Engineer: What is the target, and where does the binder sit?

Analyst: It is the sensory transduction protein regX3 from Bacillota, possibly just one domain. A nanobody sits across a strand near its N-terminus, a neighbouring helix and the surrounding loops. All structures and binding effects here are computed, and only experiments could confirm them.

Engineer: I number each chain sequentially, without an antibody scheme.

The target is: MNTVQQSVYVDGQKKEVTEKEFELLKLLIENKSVTMKKEYLFNTVWGSDSDSEIQTLTVHIKWLREKIEEEPKKPRHIITEWGVGYRFE

The starting nanobody is: EVQLVESGGGLVQAGGSLRLSCVASGITLGSWTGAWYRQPPGNERDWVATIALTISLYADSVKGRFTVSRDNAKNTLYLQMNSLEPEDTATYYCWDNKNKIWGQGTLVTVSS

The predicted pose of the binder on its target:
Amino acid sequence: MNTVQQSVYVDGQKKEVTEKEFELLKLLIENKSVTMKKEYLFNTVWGSDSDSEIQTLTVHIKWLREKIEEEPKKPRHIITEWGVGYRFE
Amino acid sequence: EVQLVESGGGLVQAGGSLRLSCVASGITLGSWTGAWYRQPPGNERDWVATIALTISLYADSVKGRFTVSRDNAKNTLYLQMNSLEPEDTATYYCWDNKNKIWGQGTLVTVSS
């Protein structure tokens, strides 16, 4: 998989992301302050007919947090809304 | 009421630079997620760049040449466009994601 297709900068520093990480981050940011359901995020980024499992979304959220959060285990931007999905702040 | 007004477009030679401005009213930029789109003549509106907090995203076609920024004191988004190419010719629109509104657009024409 080619991992450098789009550009992401955090505090002026370029971050290397996969195509799916980029799509997920852009989708979350475009819906800032809106809780996005896991199923919706997964279907939008991977497609509703994908062989991928929902855990793929969870892994990509973890990867994004590692790249954009100061403390990935205490996220300030990509927030888990338990039982529902994720929200960007 | 939220209102977006773009300016700074014009005619420029290839290799040149322009800085676009988008003045927002009715919101405080500190929490604002803003974006730039462009619509080439006869084509669909394409995403160019997005800024939220200290995070910025760029379409592959403009990476390294365009820089999105904002000035919270002036409630203004900027798009600095360098190394312009004829393919960058388009009407550029500012987009406010929270209120789902567009500005009226500013035309950029890049001549070879």

How do they meet?

Analyst: The binder's T54, S56 and Y58, in CDR2, pair backbone to backbone with the target's D11, Y9 and S7. Between them, I55 and L57 point into a largely hydrophobic surface. Framework W47 rests on the target's F22 and K26, while CDR1 and CDR3 reach the end of that helix.

Engineer: In the first trial, does I55→V give the target a stronger partner?

Analyst: No, a weaker one is predicted. Isoleucine lies against the target's V10, I68 and F88, whereas valine touches I29 instead, and the binder's T54 loses a hydrogen bond to D11. Valine, one carbon shorter, probably fills that hollow less well. The start remains the working design.

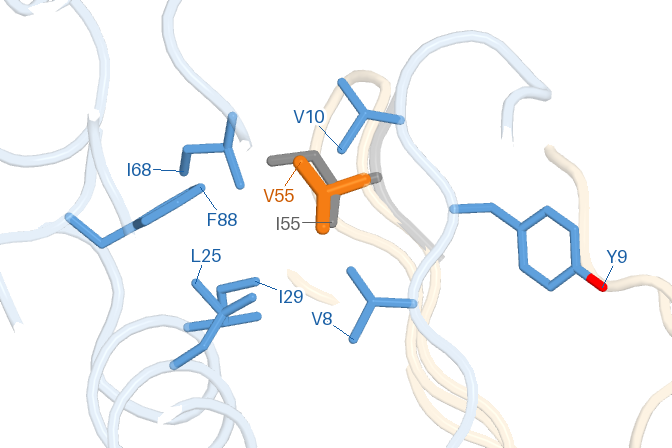
I55→V near the target's V10, I29, I68 and F88, with the old side chain gray, the new one orange and target residues blue. Throughout, dashed lines are the polar contacts of just the one model drawn; the description keeps to bonds found in a majority of the models.

Engineer: Does S56→E + L57→A strengthen the binder's hold?

Analyst: No, predicted binding gets much weaker, and no reliable pose emerges. Alanine would give up most of leucine's contact with the target's V8, F22 and K26, a plausible cause, though the glutamate may contribute too.

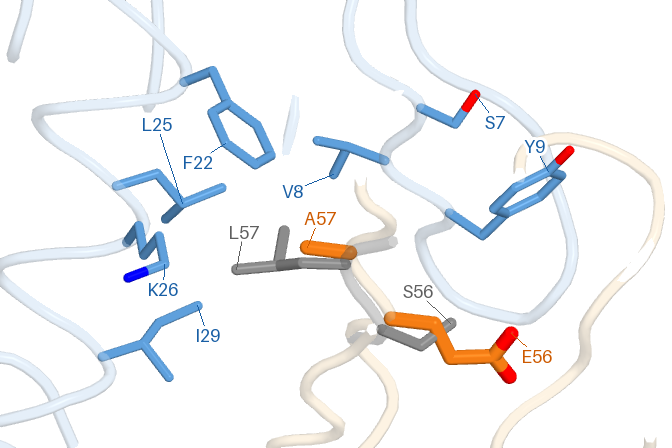
S56→E + L57→A beside the target's V8, Y9, F22 and K26.

Engineer: True or false: S56→I + K100→Y costs some binding.

Analyst: False; predicted binding is retained, without a gain, so neither is kept. Position 56 still pairs with the target's Y9 through its backbone, which needs no serine. In CDR3, K100 only grazes the target's E30, and tyrosine finds no lasting contact.

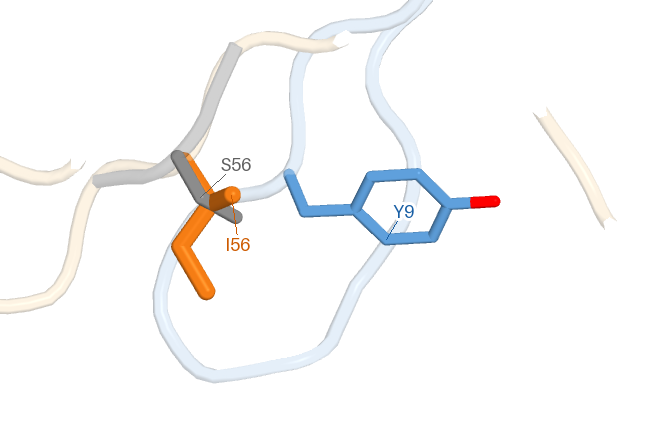
S56→I beside the target's Y9.

Engineer: Would I55→P make a stronger partner?

Analyst: No, a far weaker one in the prediction, with no dependable placement. Proline would remove isoleucine's reach into the hollow and probably distort the strand that pairs with the target.

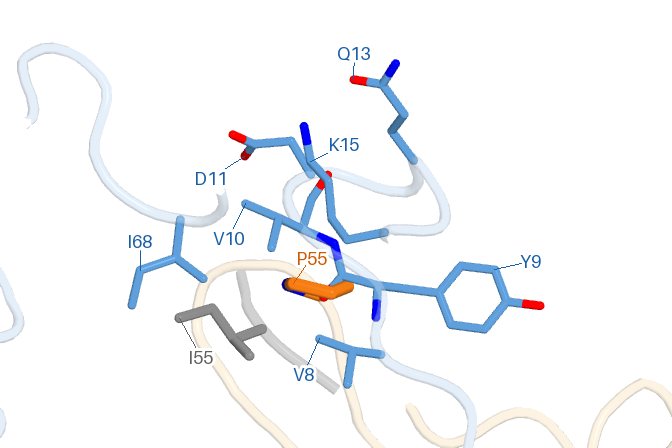
I55→P laid onto the earlier design's pose, near the target's V10, D11 and I68.

Engineer: Does T54→K + S56→I tighten the hold?

Analyst: Yes, it strengthens predicted binding, and the pair enters the working design. Both backbone pairings survive. Lysine gives up threonine's extra hydrogen bond to the target's D11 but still lies against it. The binder's K63 gains a hydrogen bond to the Q5 backbone, while T33 leaves I29. A positive charge near acidic D11 plausibly helps, though neither substitution appears alone.

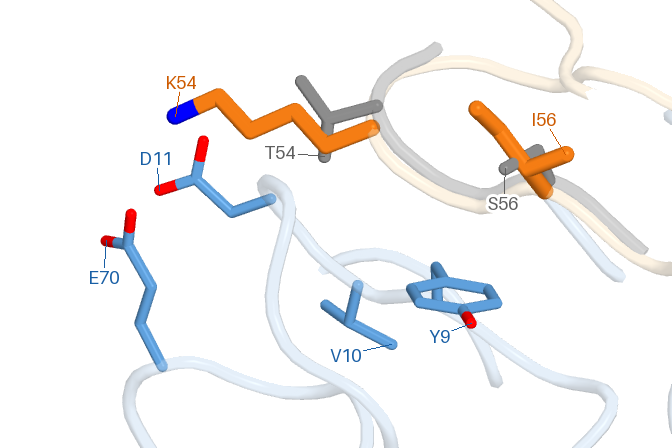
T54→K + S56→I beside the target's Y9, D11 and E70.

Engineer: True or false: A52→V + L57→P loses binding.

Analyst: True, the predicted loss is large, and the pose becomes uncertain. The binder's A52 touches the target's I29, and L57 covers V8, F22 and K26. Proline within the paired strand is the likelier culprit, but valine's effect cannot be separated.

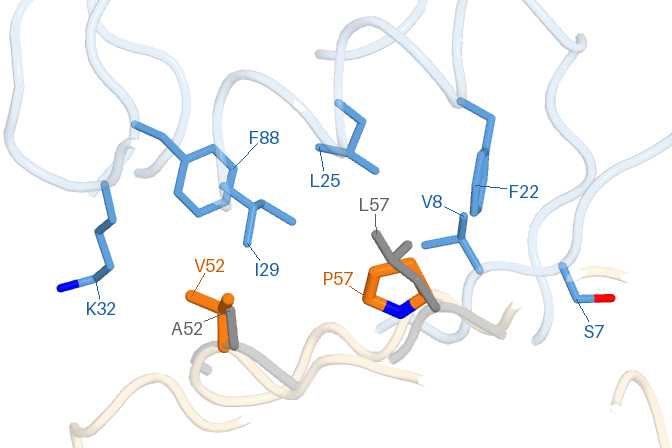
A52→V + L57→P near the target's V8, F22, I29 and K32.

Engineer: Is the binder a stronger partner with L57→V + Y58→V?

Analyst: No, it is predicted to be far weaker. V57 trades the target's K26 for L25. V58 keeps the backbone bond to S7 but loses the ring's contact with Y9. Despite some new contacts nearby, the binder's S31 and N97 lose contacts with K32 and E30. Backbone pairing alone seems insufficient when these side chains shrink.

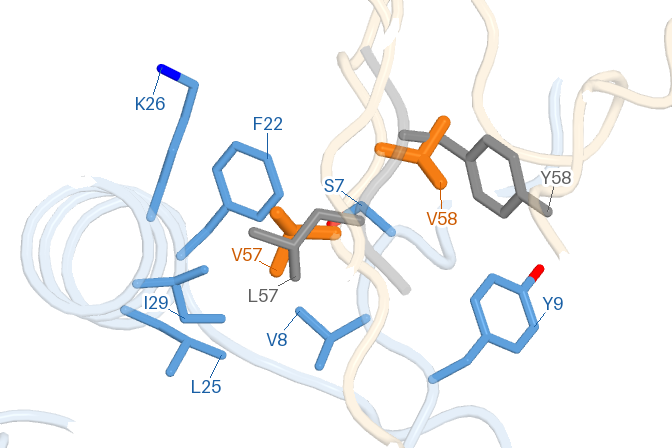
L57→V + Y58→V along the target's S7, Y9, F22, L25 and K26.

Engineer: Does I55→M + Y58→A improve the grip?

Analyst: No, modelled binding weakens greatly. Methionine keeps the target's I68 and F88 and adds V10 and I29, but alanine abandons Y9, and the binder's K63 loses its bond to Q5. This is another large drop without the tyrosine, suggesting its ring matters, although methionine may share the blame.

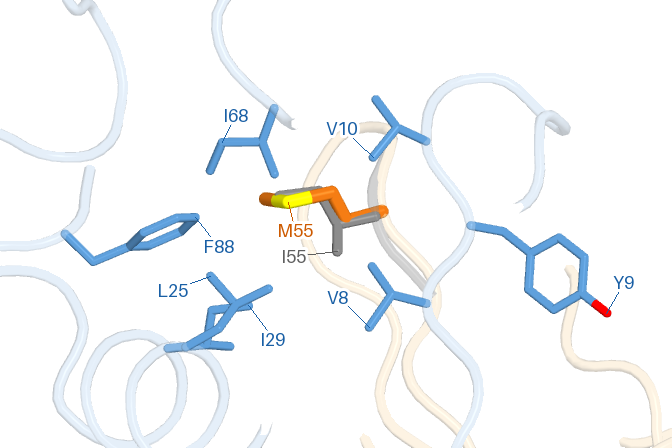
I55→M among the target's V10, I29, I68 and F88.

Engineer: True or false: I55→D + Y58→E sacrifices binding.

Analyst: True, much of the predicted binding goes, along with any trustworthy pose. Aspartate would put a charge against the target's hydrophobic I68 and F88, where shedding water is costly, and glutamate removes the ring beside Y9.

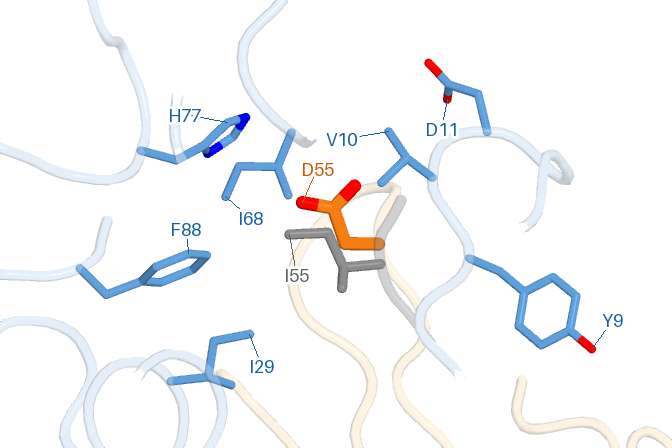
I55→D near the target's V10, I68 and F88.

Engineer: Does L53→M + K100→H yield a stronger partner than the working design?

Analyst: No, an equivalent one is predicted, and neither is kept. Methionine retains leucine's contact with the target's H77 but drops F88. Histidine, like tyrosine before it, makes no stable contact, so position 100 appears peripheral.

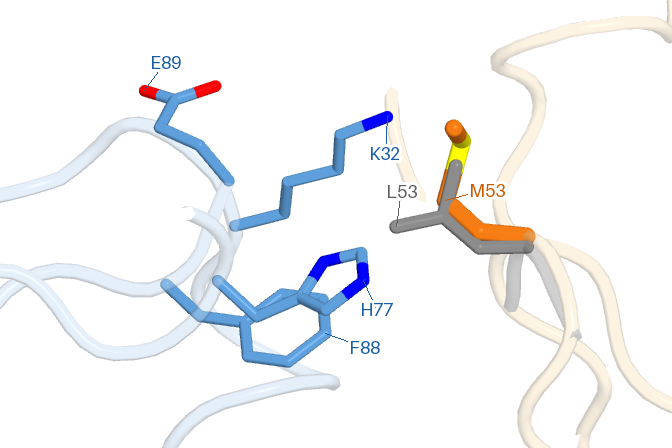
L53→M beside the target's H77 and F88.

Engineer: Does A52→W + L57→F strengthen binding?

Analyst: No, the prediction is much weaker. Tryptophan extends from the target's I29 to K32, H77, F88 and E89, and phenylalanine adds I29 to leucine's contacts. Yet the binder's I55 loses F88, and S31 loses its bond to K32. The two rings may crowd the interface, so touching more residues need not mean fitting better.

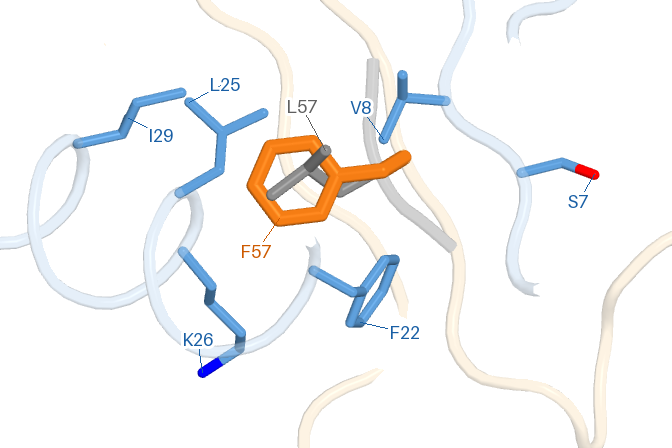
L57→F against the target's V8, F22, K26 and I29.

Engineer: True or false: L53→T + L57→D gives up binding.

Analyst: True, predicted binding falls sharply and no convincing pose remains. Aspartate would bring a charge to the target's nonpolar V8 and F22, and threonine offers H77 and F88 less surface than leucine. Either could hurt.

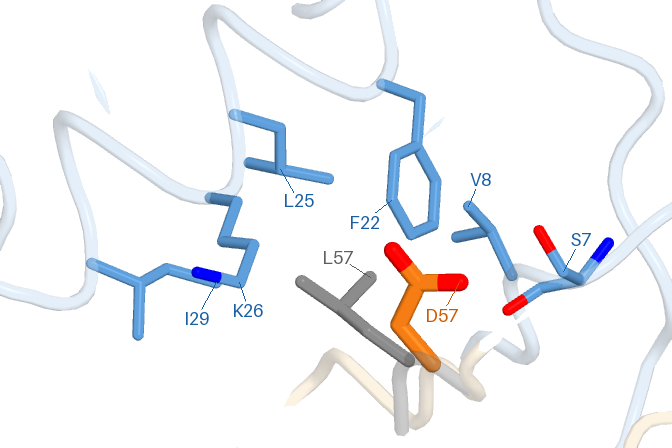
L57→D laid onto the earlier design's pose, near the target's V8, F22 and K26.

Engineer: Does A52→L give the target a stronger partner?

Analyst: Yes, a stronger one is predicted, and L52 joins the working design. Alanine reaches only the target's I29, while leucine also meets K32 and F88. The binder's W32 now rests on K32, T50 touches I29, and T33 hydrogen-bonds to the I29 backbone. Leucine seems to fill spare room and settle its neighbours. The earlier valine and tryptophan came with changes at 57, so their own fit is unknown.

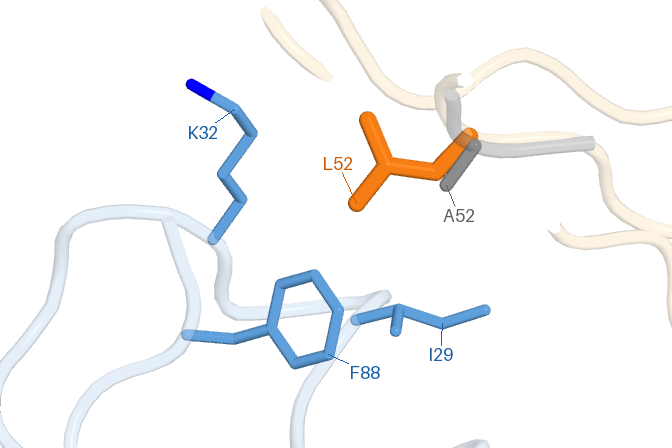
A52→L among the target's I29, K32 and F88.

Engineer: Does T33→V + K54→R firm up the hold?

Analyst: No, predicted binding stays roughly where it is, so the working design stands. Arginine adds a salt bridge with the target's D11 and hydrogen bonds to H77 and the I68 backbone. Valine touches I29 and K32 but cannot make threonine's hydrogen bond, and the binder's W32, T50 and I55 lose contacts. Gains and losses may cancel.

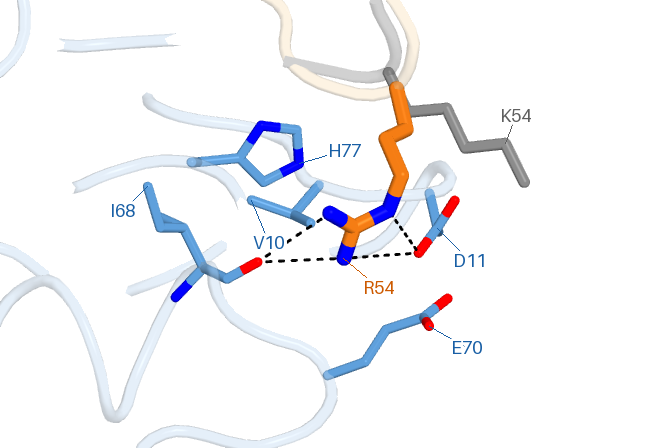
K54→R near the target's D11, I68 and H77.

Engineer: True or false: K54→N + N97→Y reduces binding.

Analyst: True, binding is lost in the prediction. N54 adds a hydrogen bond to the target's D11 but carries no charge. Y97 still touches E30, without asparagine's bond to its backbone. The binder's W32, T33 and T50 also lose their contacts at K32 and I29. Either substitution could be responsible.

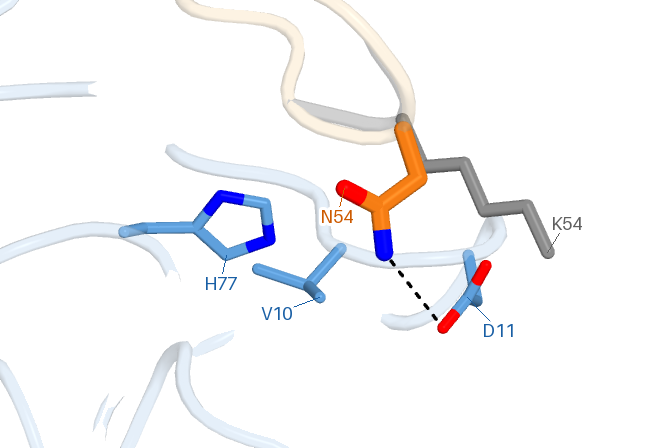
K54→N beside the target's D11.

Engineer: Does G34→L + L53→Y make a stronger partner?

Analyst: Yes, it is predicted to be stronger, and both are kept. L53 only brushes the target's H77 and E89 in the working design, whereas tyrosine lies against K32, H77, F88 and E89. A broad ring with a polar tip plausibly suits that mixed surface. Position 34, in CDR1, has no steady target contact either way, but could act within the nanobody, so the credit cannot be divided.

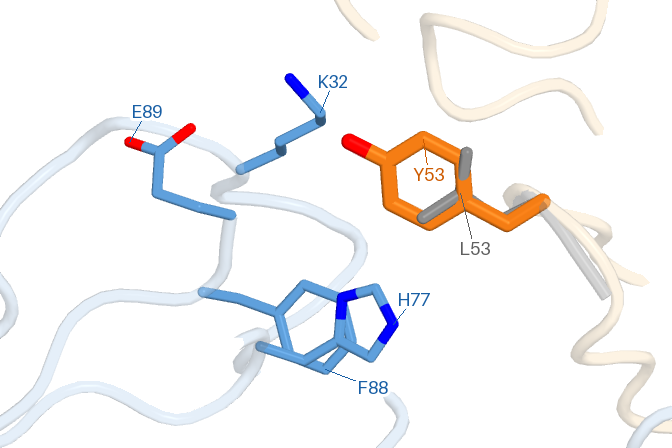
L53→Y among the target's K32, H77, F88 and E89.

Engineer: Which design is best overall?

Analyst: That last one, carrying G34→L + A52→L + L53→Y + T54→K + S56→I. Its predicted binding is far better than the start's, with a confidently modelled interface in which K54 forms a salt bridge to the target's D11.

Its sequence is: EVQLVESGGGLVQAGGSLRLSCVASGITLGSWTLAWYRQPPGNERDWVATILYKIILYADSVKGRFTVSRDNAKNTLYLQMNSLEPEDTATYYCWDNKNKIWGQGTLVTVSS

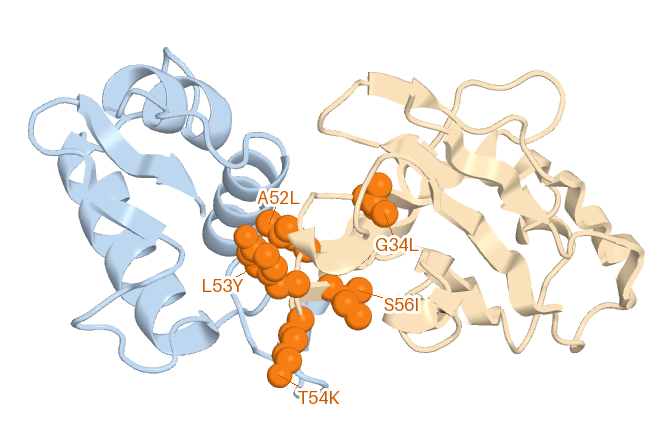
The whole final complex, with the target pale blue, the binder pale orange and side chains that differ from the start as orange spheres.

Engineer: So what does this target want from a binder?

Analyst: The predictions favor a CDR2 strand whose positions 54, 56 and 58 pair with the target's D11, Y9 and S7. On the binder, they favor leucine at 57 against the helix, tyrosine at 58 over Y9, and leucine at 52 between I29, K32 and F88. Isoleucine is preferred to valine or proline at 55, although its final contacts do not explain why. With less certainty, they favor tyrosine at 53, a positive residue at 54, and T33 and N97 bonding to the backbone at I29 and E30. Position 56 accepts serine or isoleucine, and 100 seems to matter little.

They disfavor prolines in the paired strand, acidic residues facing the hydrophobic surface, smaller side chains at 55, 57 and 58, and large rings at 52 and 57 together, though most of that evidence comes from paired substitutions.